# Building a minibinder for a nucleotidyltransferase substrate binding protein like protein

## The site and the starting point

The site on this target mixes two kinds of surface. Helices present a greasy patch (F99, I102, I114, I118) ringed by charged residues such as R73, E88 and K95, and beside it runs a loop, H105 to E111, with polar backbone groups on show. A binder has to cover the grease without stranding the charges and backbone around it.

The target is the nucleotidyltransferase substrate binding protein like protein from Bacillota, possibly a single domain of it. Its sequence: MVDEGLVRQKLALLAEYLQDLREVEGVTTEEFVCDKRLRRYIERTLQVAVEACVDIASHWIADQGWREPASYRDIFVVLAENGVLSTEQAGVYQKMAQFRNILVHDYAKIEPEILLGILRRNLSDLEEFLKRIASLLHGGNWQ

The binder is a 90-residue minibinder, and the starting sequence is: MSPADEARRAIRRRLAEEYAERKEELAARIRAAIASGASDEEIDELKRELASALGNMYAKNNFFYPPADGEVDDEEDRLYDEMMAILDLR

A model of the two together, with the target as the first chain:
């Protein structure tokens, strides 16, 4: 039996992070370029949102007793193999997780327009993950 | 293959070539700096250049010009893994 409470806790954190990102999505490019604190806030919030997705995926795999992922990249492949995600979705989340790993190195300076573009283009991908996992919890089929 | 798919793949190839060239250039500089006993600050600046260049190219290639359904890019995965390994050098 999956620890449903733990997954729900991680989903609530993910939902909070996504709401925070939605509240700042409307900033202009000029505001974004000129406001270093806002950029760091968005970078950090995106990092923890992707991390929540990885945490949920890892817990789900362990609780279901599915095959152990061979690598960080393989986590979402295991979810796809077991019908949680499509192969296409798994690919998207793999790339987000790998990008998050670049961001956690204090070295990377991501161009403001690229970061803003990700915020505007890809927030819906994270919301889709939230929606998919929440749907599976309400369906009650964790066997 | 549609003309739009062909154009997207051409952009992806150009980005991958720039990625590989930039990675090789900066990797060589990082290794040389380590071998010559450069300061931590000098090595960190080179690593910042590498992570920044490849992070921006990675984001373009995967979020602005994503592969079409069913396409595989094993070379990008290899380049990513090599970059992360270089960032761990001391």
């Amino acid at each position: 039996m999956v620890d449903e409470g733990l997954v729900r806790q991680k989903l609530a954190l993910l939902a909070e992070y996504l709401q925070d990102l939605r509240e700042v999505e409307g900033v202009t490019t000029e505001e974004f370029v000129c406001d270093k604190r806002l950029r760091r806030y968005i970078e950090r919030t995106l990092q923890v949102a992707v991390e929540a997705c990885v945490d949920i995926a890892s817990h789900w795999i362990a609780d279901q007793g599915w095959r152990e992922p061979a690598s960080y990249r393989d986590i979402f492949v295991v979810l796809a193999e077991n019908g949680v995600l499509s192969t296409e979705q798994a690919g998207v989340y793999q790339k987000m997780a790998q990008f998050r790993n670049i961001l956690v190195h204090d070295y990377a300076k991501i161009e403001p327009e690229i970061l803003l573009g990700i915020l505007r283009r890809n927030l819906s991908d994270l919301e889709e993950f939230l929606k998919r996992i929440a749907s599976l919890l309400h369906g009650g089929n964790w066997q | 293959m549609s003309p739009a798919d062909e154009a997207r793949r051409a952009i992806r190839r150009r980005l991958a070539e720039e990625y590989a060239e930039r990675k090789e250039e900066l990797a060589a500089r990082i290794r040389a700096a380590i071998a010559s006993g450069a300061s931590d600050e000098e090595i960190d600046e080179l690593k910042r250049e590498l992570a920044s260049a490849l992070g921006n190219m990675y984001a373009k290639n995967n979020f602005f010009y994503p592969p079409a359904d069913g396409e595989v890019d094993d070379e990008e995965d290899r380049l990513y893994d090599e970059m992360m390994a270089i960032l761990d050098l001391r």

Structures and outcomes here are all computed; which way each change moves binding is a prediction that no measurement has confirmed.

In the starting model, the binder's helix 2 lies along the greasy patch and the loop, with Y58, F63 and F64 as its large aromatic side chains. Helix 3 adds Y80, M84 and L87, plus acidic residues facing the target's R73 and K95. Each variant below carries its replacements on the parent, the best design so far.

## Y80->D

With Y80->D in place, the binder is predicted to bind the target far less readily than the parent, which stays as it is. Y80 sits on helix 3, where its side chain hydrogen-bonds to the backbone of the target's Q98 and packs against Q98 and I102. D80 only grazes Q98. Binder residues Y58, D77 and D81 also lose polar contacts, with the target's Q98, K95 and R73 respectively. A likely reason is that a short, charged side chain cannot replace the tyrosine's broad contact with I102.

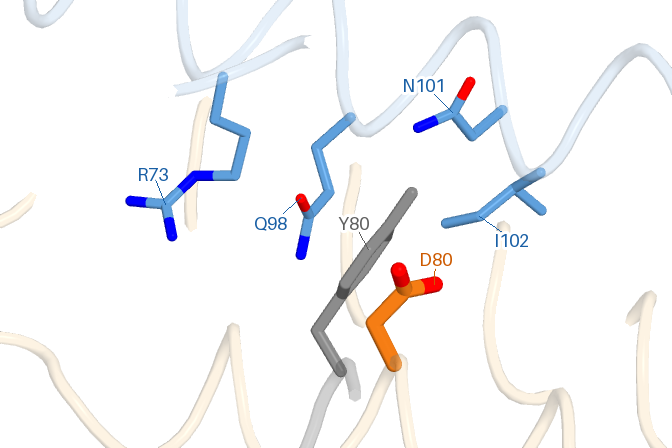
Y80->D close up, with the old side chain in gray, the new one in orange and the target's R73, Q98, N101 and I102 in blue. The close-ups each come from a single predicted structure, whose polar contacts are dashed; the description keeps to bonds found in a majority of the models.

## N61->Q

If N61->Q is made, binding to the target is predicted to improve, and the variant becomes the new parent. Residue 61 is on helix 2 but has no steady contact with the target, either as asparagine or as glutamine. The interface contacts therefore don't explain the gain. Both side chains are polar and uncharged, glutamine being the longer by one carbon.

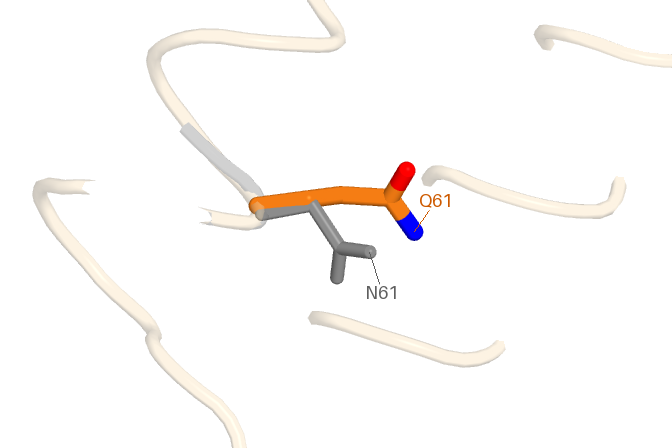
N61->Q close up, with no target residue near enough to be drawn.

## D88->E

Given D88->E, the variant is expected to fall short of the parent in binding the target, so the parent is kept. D88 lies near the end of helix 3 and makes only slight contact with the target's H105; E88 makes no steady contact at all. Nearby, the binder's M84 stops packing against the target's N101. The charge is the same and the side chain is just one carbon longer, so the contacts give only a partial account of the loss.

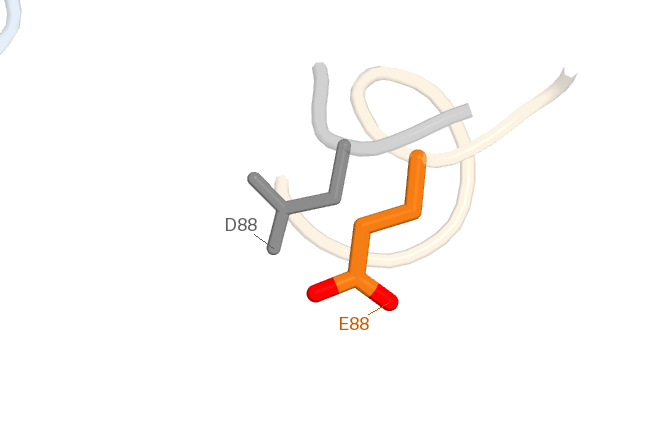
D88->E close up, the old binder laid onto the new pose, with no target residue near enough to be drawn.

## M84->Q

The effect of M84->Q on predicted binding is strongly detrimental, and the replacement is dropped. M84, on helix 3, packs against the target's N101. Q84 instead hydrogen-bonds to H105. The binder's Y80 shifts as well: it gains contacts with N101 and H105 but loses its hydrogen bond to the backbone of Q98. The new polar contacts probably don't repay the lost greasy surface and the disturbed neighbor.

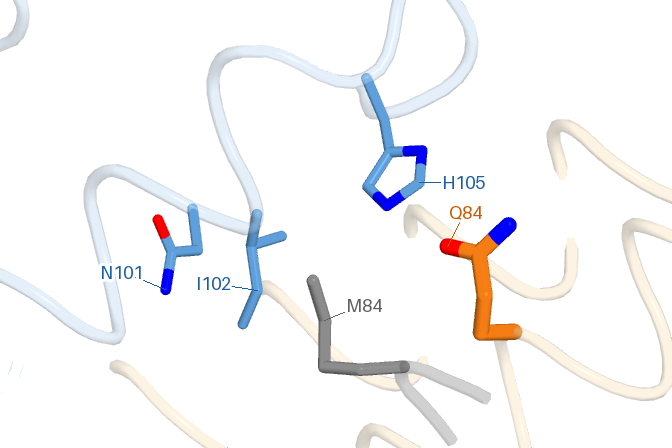
M84->Q close up, with the target's N101, I102 and H105.

## K23->L

In the presence of K23->L, predicted binding to the target appears enhanced, and this variant is the parent from here on. Residue 23 is on helix 1, away from the target, and neither lysine nor leucine makes a steady contact there. The replacement trades a positive charge for a greasy side chain, but nothing at the interface shows why that helps. Any benefit may come through the binder itself.

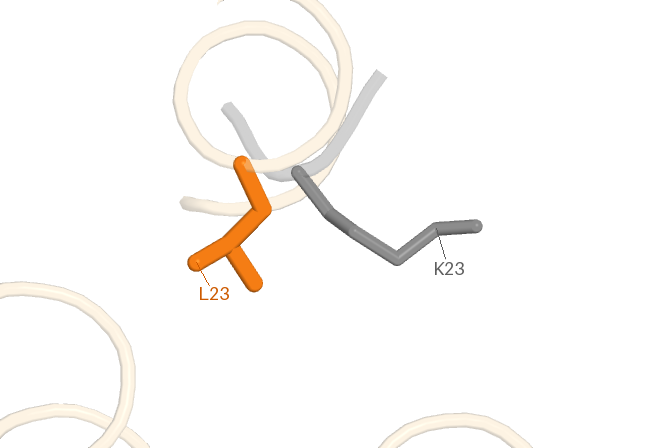
K23->L close up, with no target residue near enough to be drawn.

## Y58->F

With Y58->F, the binder is predicted to bind the target about as well as before, and the parent is unchanged. Y58, on helix 2, packs against the target's K95, Q98, F99 and I102, and F58 packs against the same four. The binder's E76 loses its salt bridge with K95, apparently at little cost. The shared aromatic ring probably matters more here than the hydroxyl that phenylalanine lacks.

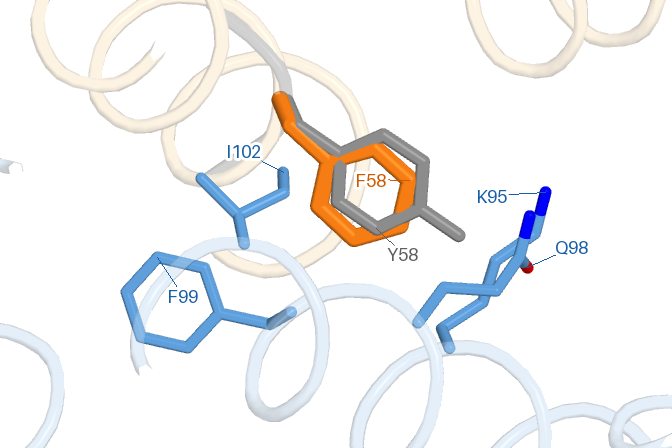
Y58->F close up, with the target's K95, Q98, F99 and I102.

## S52->G/L54->V/D69->G

If S52->G/L54->V/D69->G is made, predicted binding is probably badly compromised, and the parent stands. On helix 2, S52 hydrogen-bonds to the backbone of the target's K109, and L54 packs against I102. G52 merely brushes A108 and K109, while V54 has no steady contact. In the loop before helix 3, D69 packs against E88 despite their like charges, and G69 hardly reaches it. All three replacements shrink the side chain, which may explain the loss, but their separate shares can't be told apart.

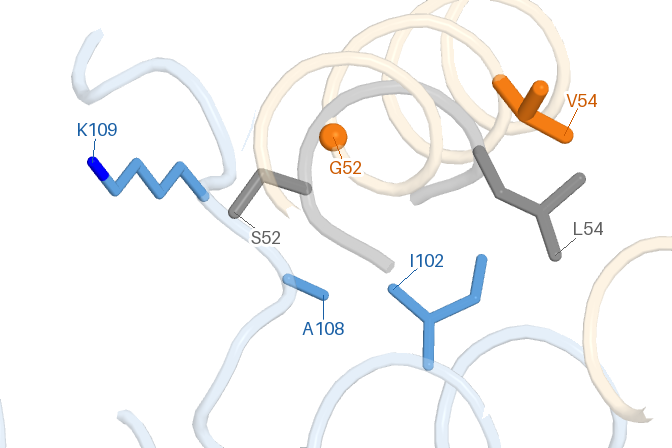
S52->G and L54->V close up, with the target's I102, A108 and K109.

## L87->Q

Given L87->Q, the variant is expected to roughly equal the parent in binding the target, so nothing is carried forward. L87 is near the end of helix 3 and packs against the target's H105. Q87 gives that up for a slight touch on D106. A greasy side chain seems to earn little at this spot.

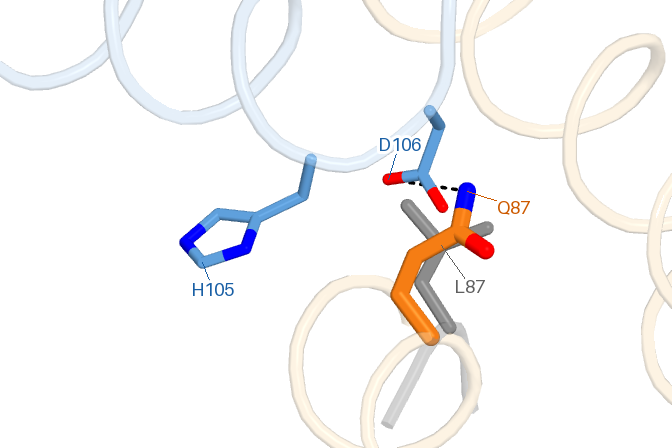
L87->Q close up, with the target's H105 and D106.

## Y80->F

The effect of Y80->F on predicted binding is detrimental, and the parent keeps its tyrosine. F80 still packs against the target's Q98 and I102, as Y80 does, but the hydrogen bond to the backbone of Q98 is gone. Since phenylalanine differs from tyrosine only by the missing hydroxyl, that lost bond is the likely reason.

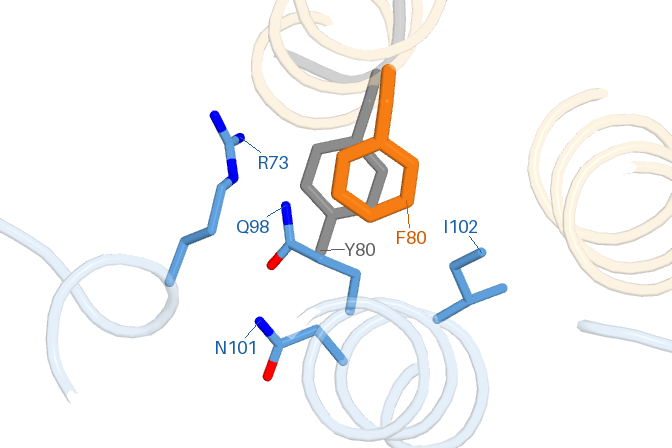
Y80->F close up, with the target's R73, Q98, N101 and I102.

## D77->Y

In the presence of D77->Y, predicted binding to the target appears diminished, and the parent is retained. D77, on helix 3, forms a salt bridge with the target's K95. Y77 has no charge to offer and packs against R73 instead. The bulky ring may simply fit this charged edge poorly.

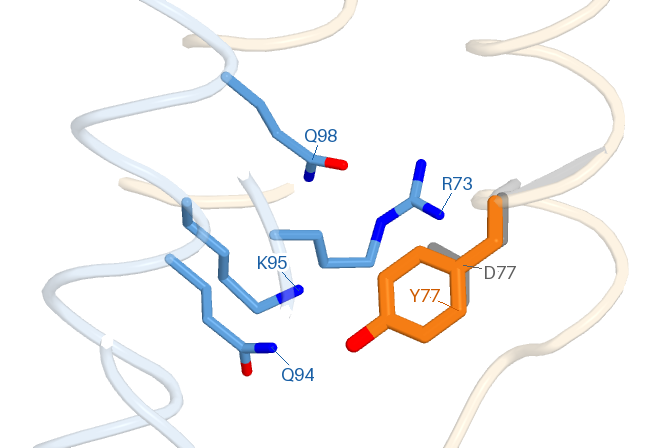
D77->Y close up, with the target's R73, Q94, K95 and Q98.

## D77->A

With D77->A, the binder is predicted to bind the target much as before, and the parent doesn't change. A77 also loses the salt bridge with the target's K95 and only skims R73. Because this small side chain costs little, the missing salt bridge alone is unlikely to explain the poorer prediction for Y77; the tyrosine's size is the better suspect.

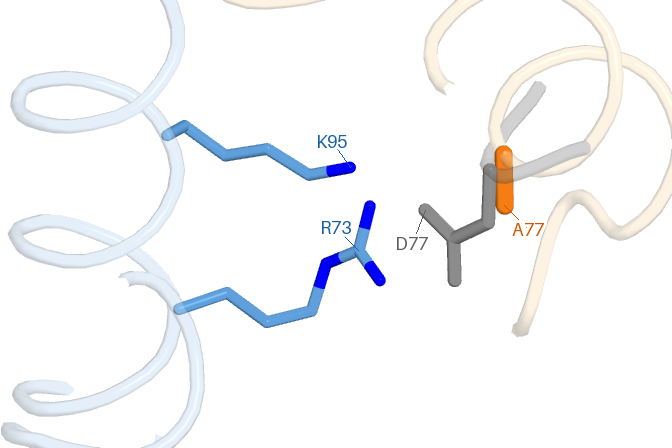
D77->A close up, with the target's R73 and K95.

## Y58->R

If Y58->R is made, predicted binding is probably badly compromised, and the parent is kept. R58 holds a hydrogen bond to the target's Q98 but loses the packing against K95, Q98, F99 and I102. The binder's E76 and D77 also lose their salt bridges with K95. A positive charge beside K95 and greasy neighbors is a plausible cause.

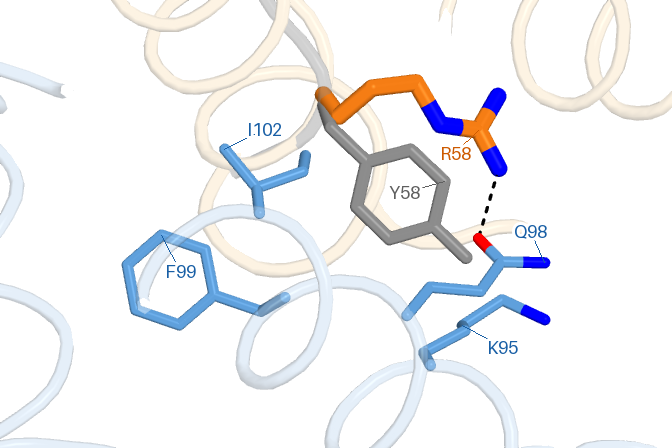
Y58->R close up, with the target's K95, Q98, F99 and I102.

## Y58->H

Given Y58->H, the variant is expected to match the parent closely in binding the target, so the parent stays. H58 keeps the packing against the target's K95, Q98, F99 and I102, and its side chain adds a hydrogen bond to the backbone of K95. Like phenylalanine, histidine keeps a flat aromatic ring at this position, which seems to be enough.

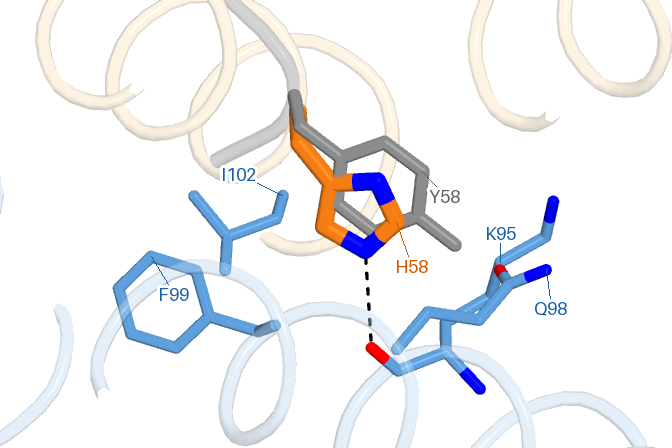
Y58->H close up, with the target's K95, Q98, F99 and I102.

## D69->F

The effect of D69->F on predicted binding is strongly detrimental, and the parent keeps its aspartate. F69 still packs against the target's E88 and removes the like charge beside it, yet this brings no gain. The binder's E76 and D77 lose their salt bridges with K95. A large greasy ring against a charged glutamate is probably a poor match.

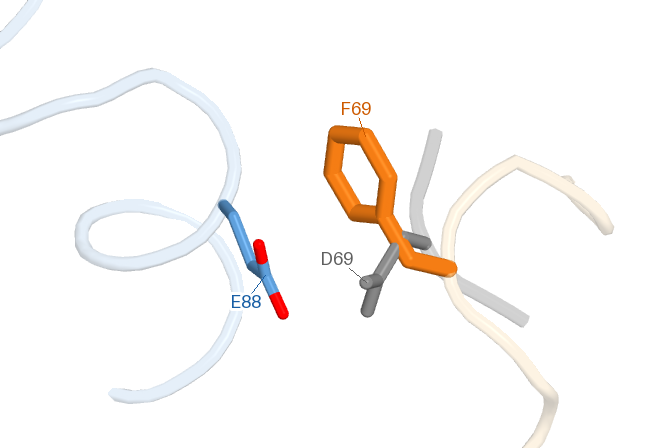
D69->F close up, with the target's E88.

## R48->Q/Y58->F/F63->L

In the presence of R48->Q/Y58->F/F63->L, predicted binding to the target appears enhanced, and the variant becomes the new parent. All three residues are on helix 2. Q48 keeps R48's packing against the target's Y107 but not that against D106. F58 repeats the contacts of Y58. L63 still packs against K95, M96, F99 and I118, and its backbone hydrogen-bonds to N122. Elsewhere, the binder's N62 gains a hydrogen bond to K95, while D77 loses its salt bridge there. Y58->F alone is predicted to be about neutral, so the gain probably needs one or both of the others, though neither is tested alone.

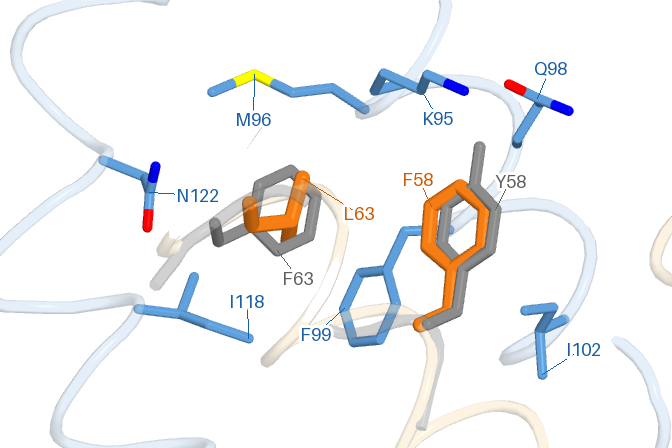
F63->L and Y58->F close up, with the target's K95, M96, Q98, F99, I102, I118 and N122.

## A51->P

With A51->P, the binder is predicted to bind the target far less readily, and the parent remains. A51, on helix 2, packs against the target's A108; P51 touches both Y107 and A108, so local contact isn't what is missing. Farther off, the binder's D69 no longer packs against T87, and D88 loses its hydrogen bond to H105. Proline fits badly within a helix, and a disturbed helix 2 is the likely cause.

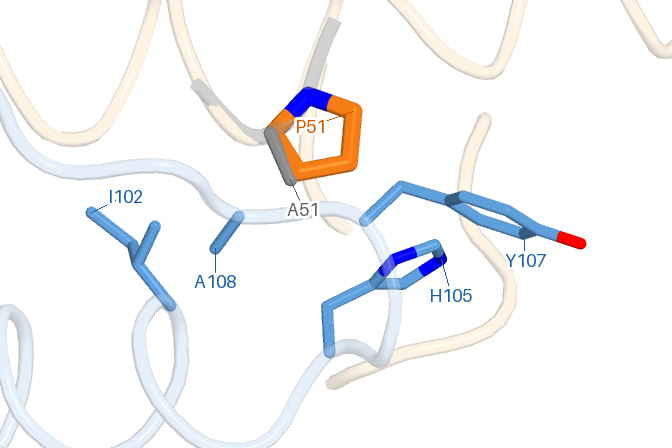
A51->P close up, with the target's I102, H105, Y107 and A108.

## N56->R

If N56->R is made, predicted binding is probably badly compromised, and the parent is kept. The side chain of N56, on helix 2, hydrogen-bonds to the backbone of the target's K109 and E111 and packs against I110, E111 and I114. R56 gains a salt bridge with E111 but loses both hydrogen bonds and the contact with I110. One new charge pair probably doesn't make up for them.

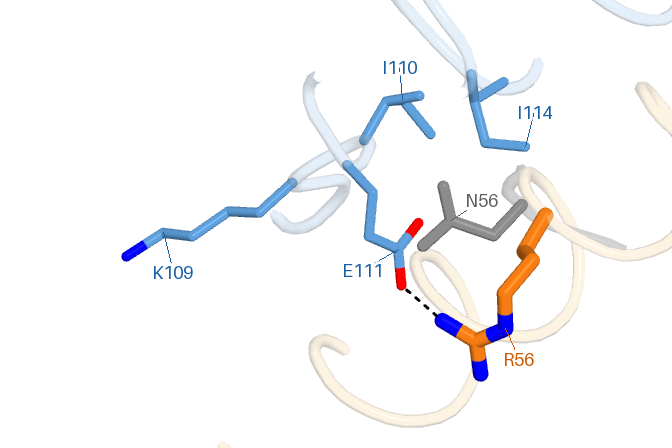
N56->R close up, with the target's K109, I110, E111 and I114.

## The resulting design

The best design is the R48->Q/Y58->F/F63->L variant, which also carries N61->Q and K23->L. It is predicted to bind far better than the starting design. Its sequence: MSPADEARRAIRRRLAEEYAERLEELAARIRAAIASGASDEEIDELKQELASALGNMFAKQNLFYPPADGEVDDEEDRLYDEMMAILDLR

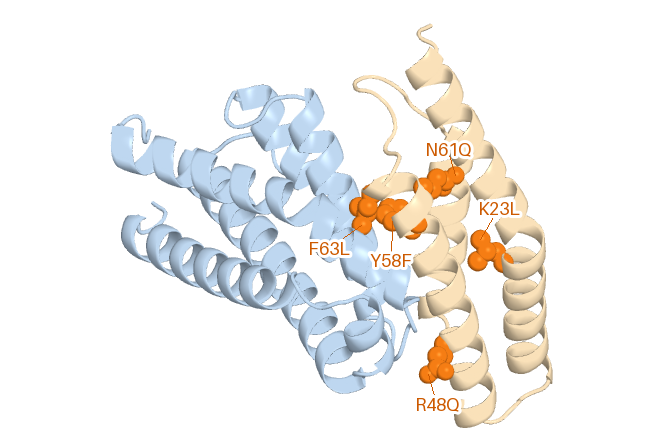
The whole final complex, with the target in pale blue, the binder in pale orange and the side chains that differ from the start as orange spheres.

## What this target wants from a binder

The predictions favor a greasy helix 2 against the target's helices. Position 58 wants a flat aromatic ring: tyrosine, phenylalanine and histidine come out about level, while arginine is far worse. Leucine serves at 63, though only as part of a combination. Where helix 2 meets the loop, N56 is best kept for its hydrogen bonds to the target's backbone. S52 seems to play a similar part, but it is tested only alongside other replacements. Position 51 should stay small and free of proline.

On helix 3, Y80 needs both its ring and its hydroxyl, and M84 should stay greasy. Position 87 is forgiving. Position 77 tolerates alanine but not a bulky tyrosine, so its salt bridge with K95 looks dispensable. D88 is favored over glutamate, for reasons the contacts only partly show. In the loop, D69 is best left alone despite the nearby E88: phenylalanine is far worse, and glycine appears only in a poor combination.

Above all, avoid giving up packing or backbone hydrogen bonds for a single new polar contact. Positions away from the target deserve attention too, since the replacements at 23 and 61 are both predicted to help without touching it.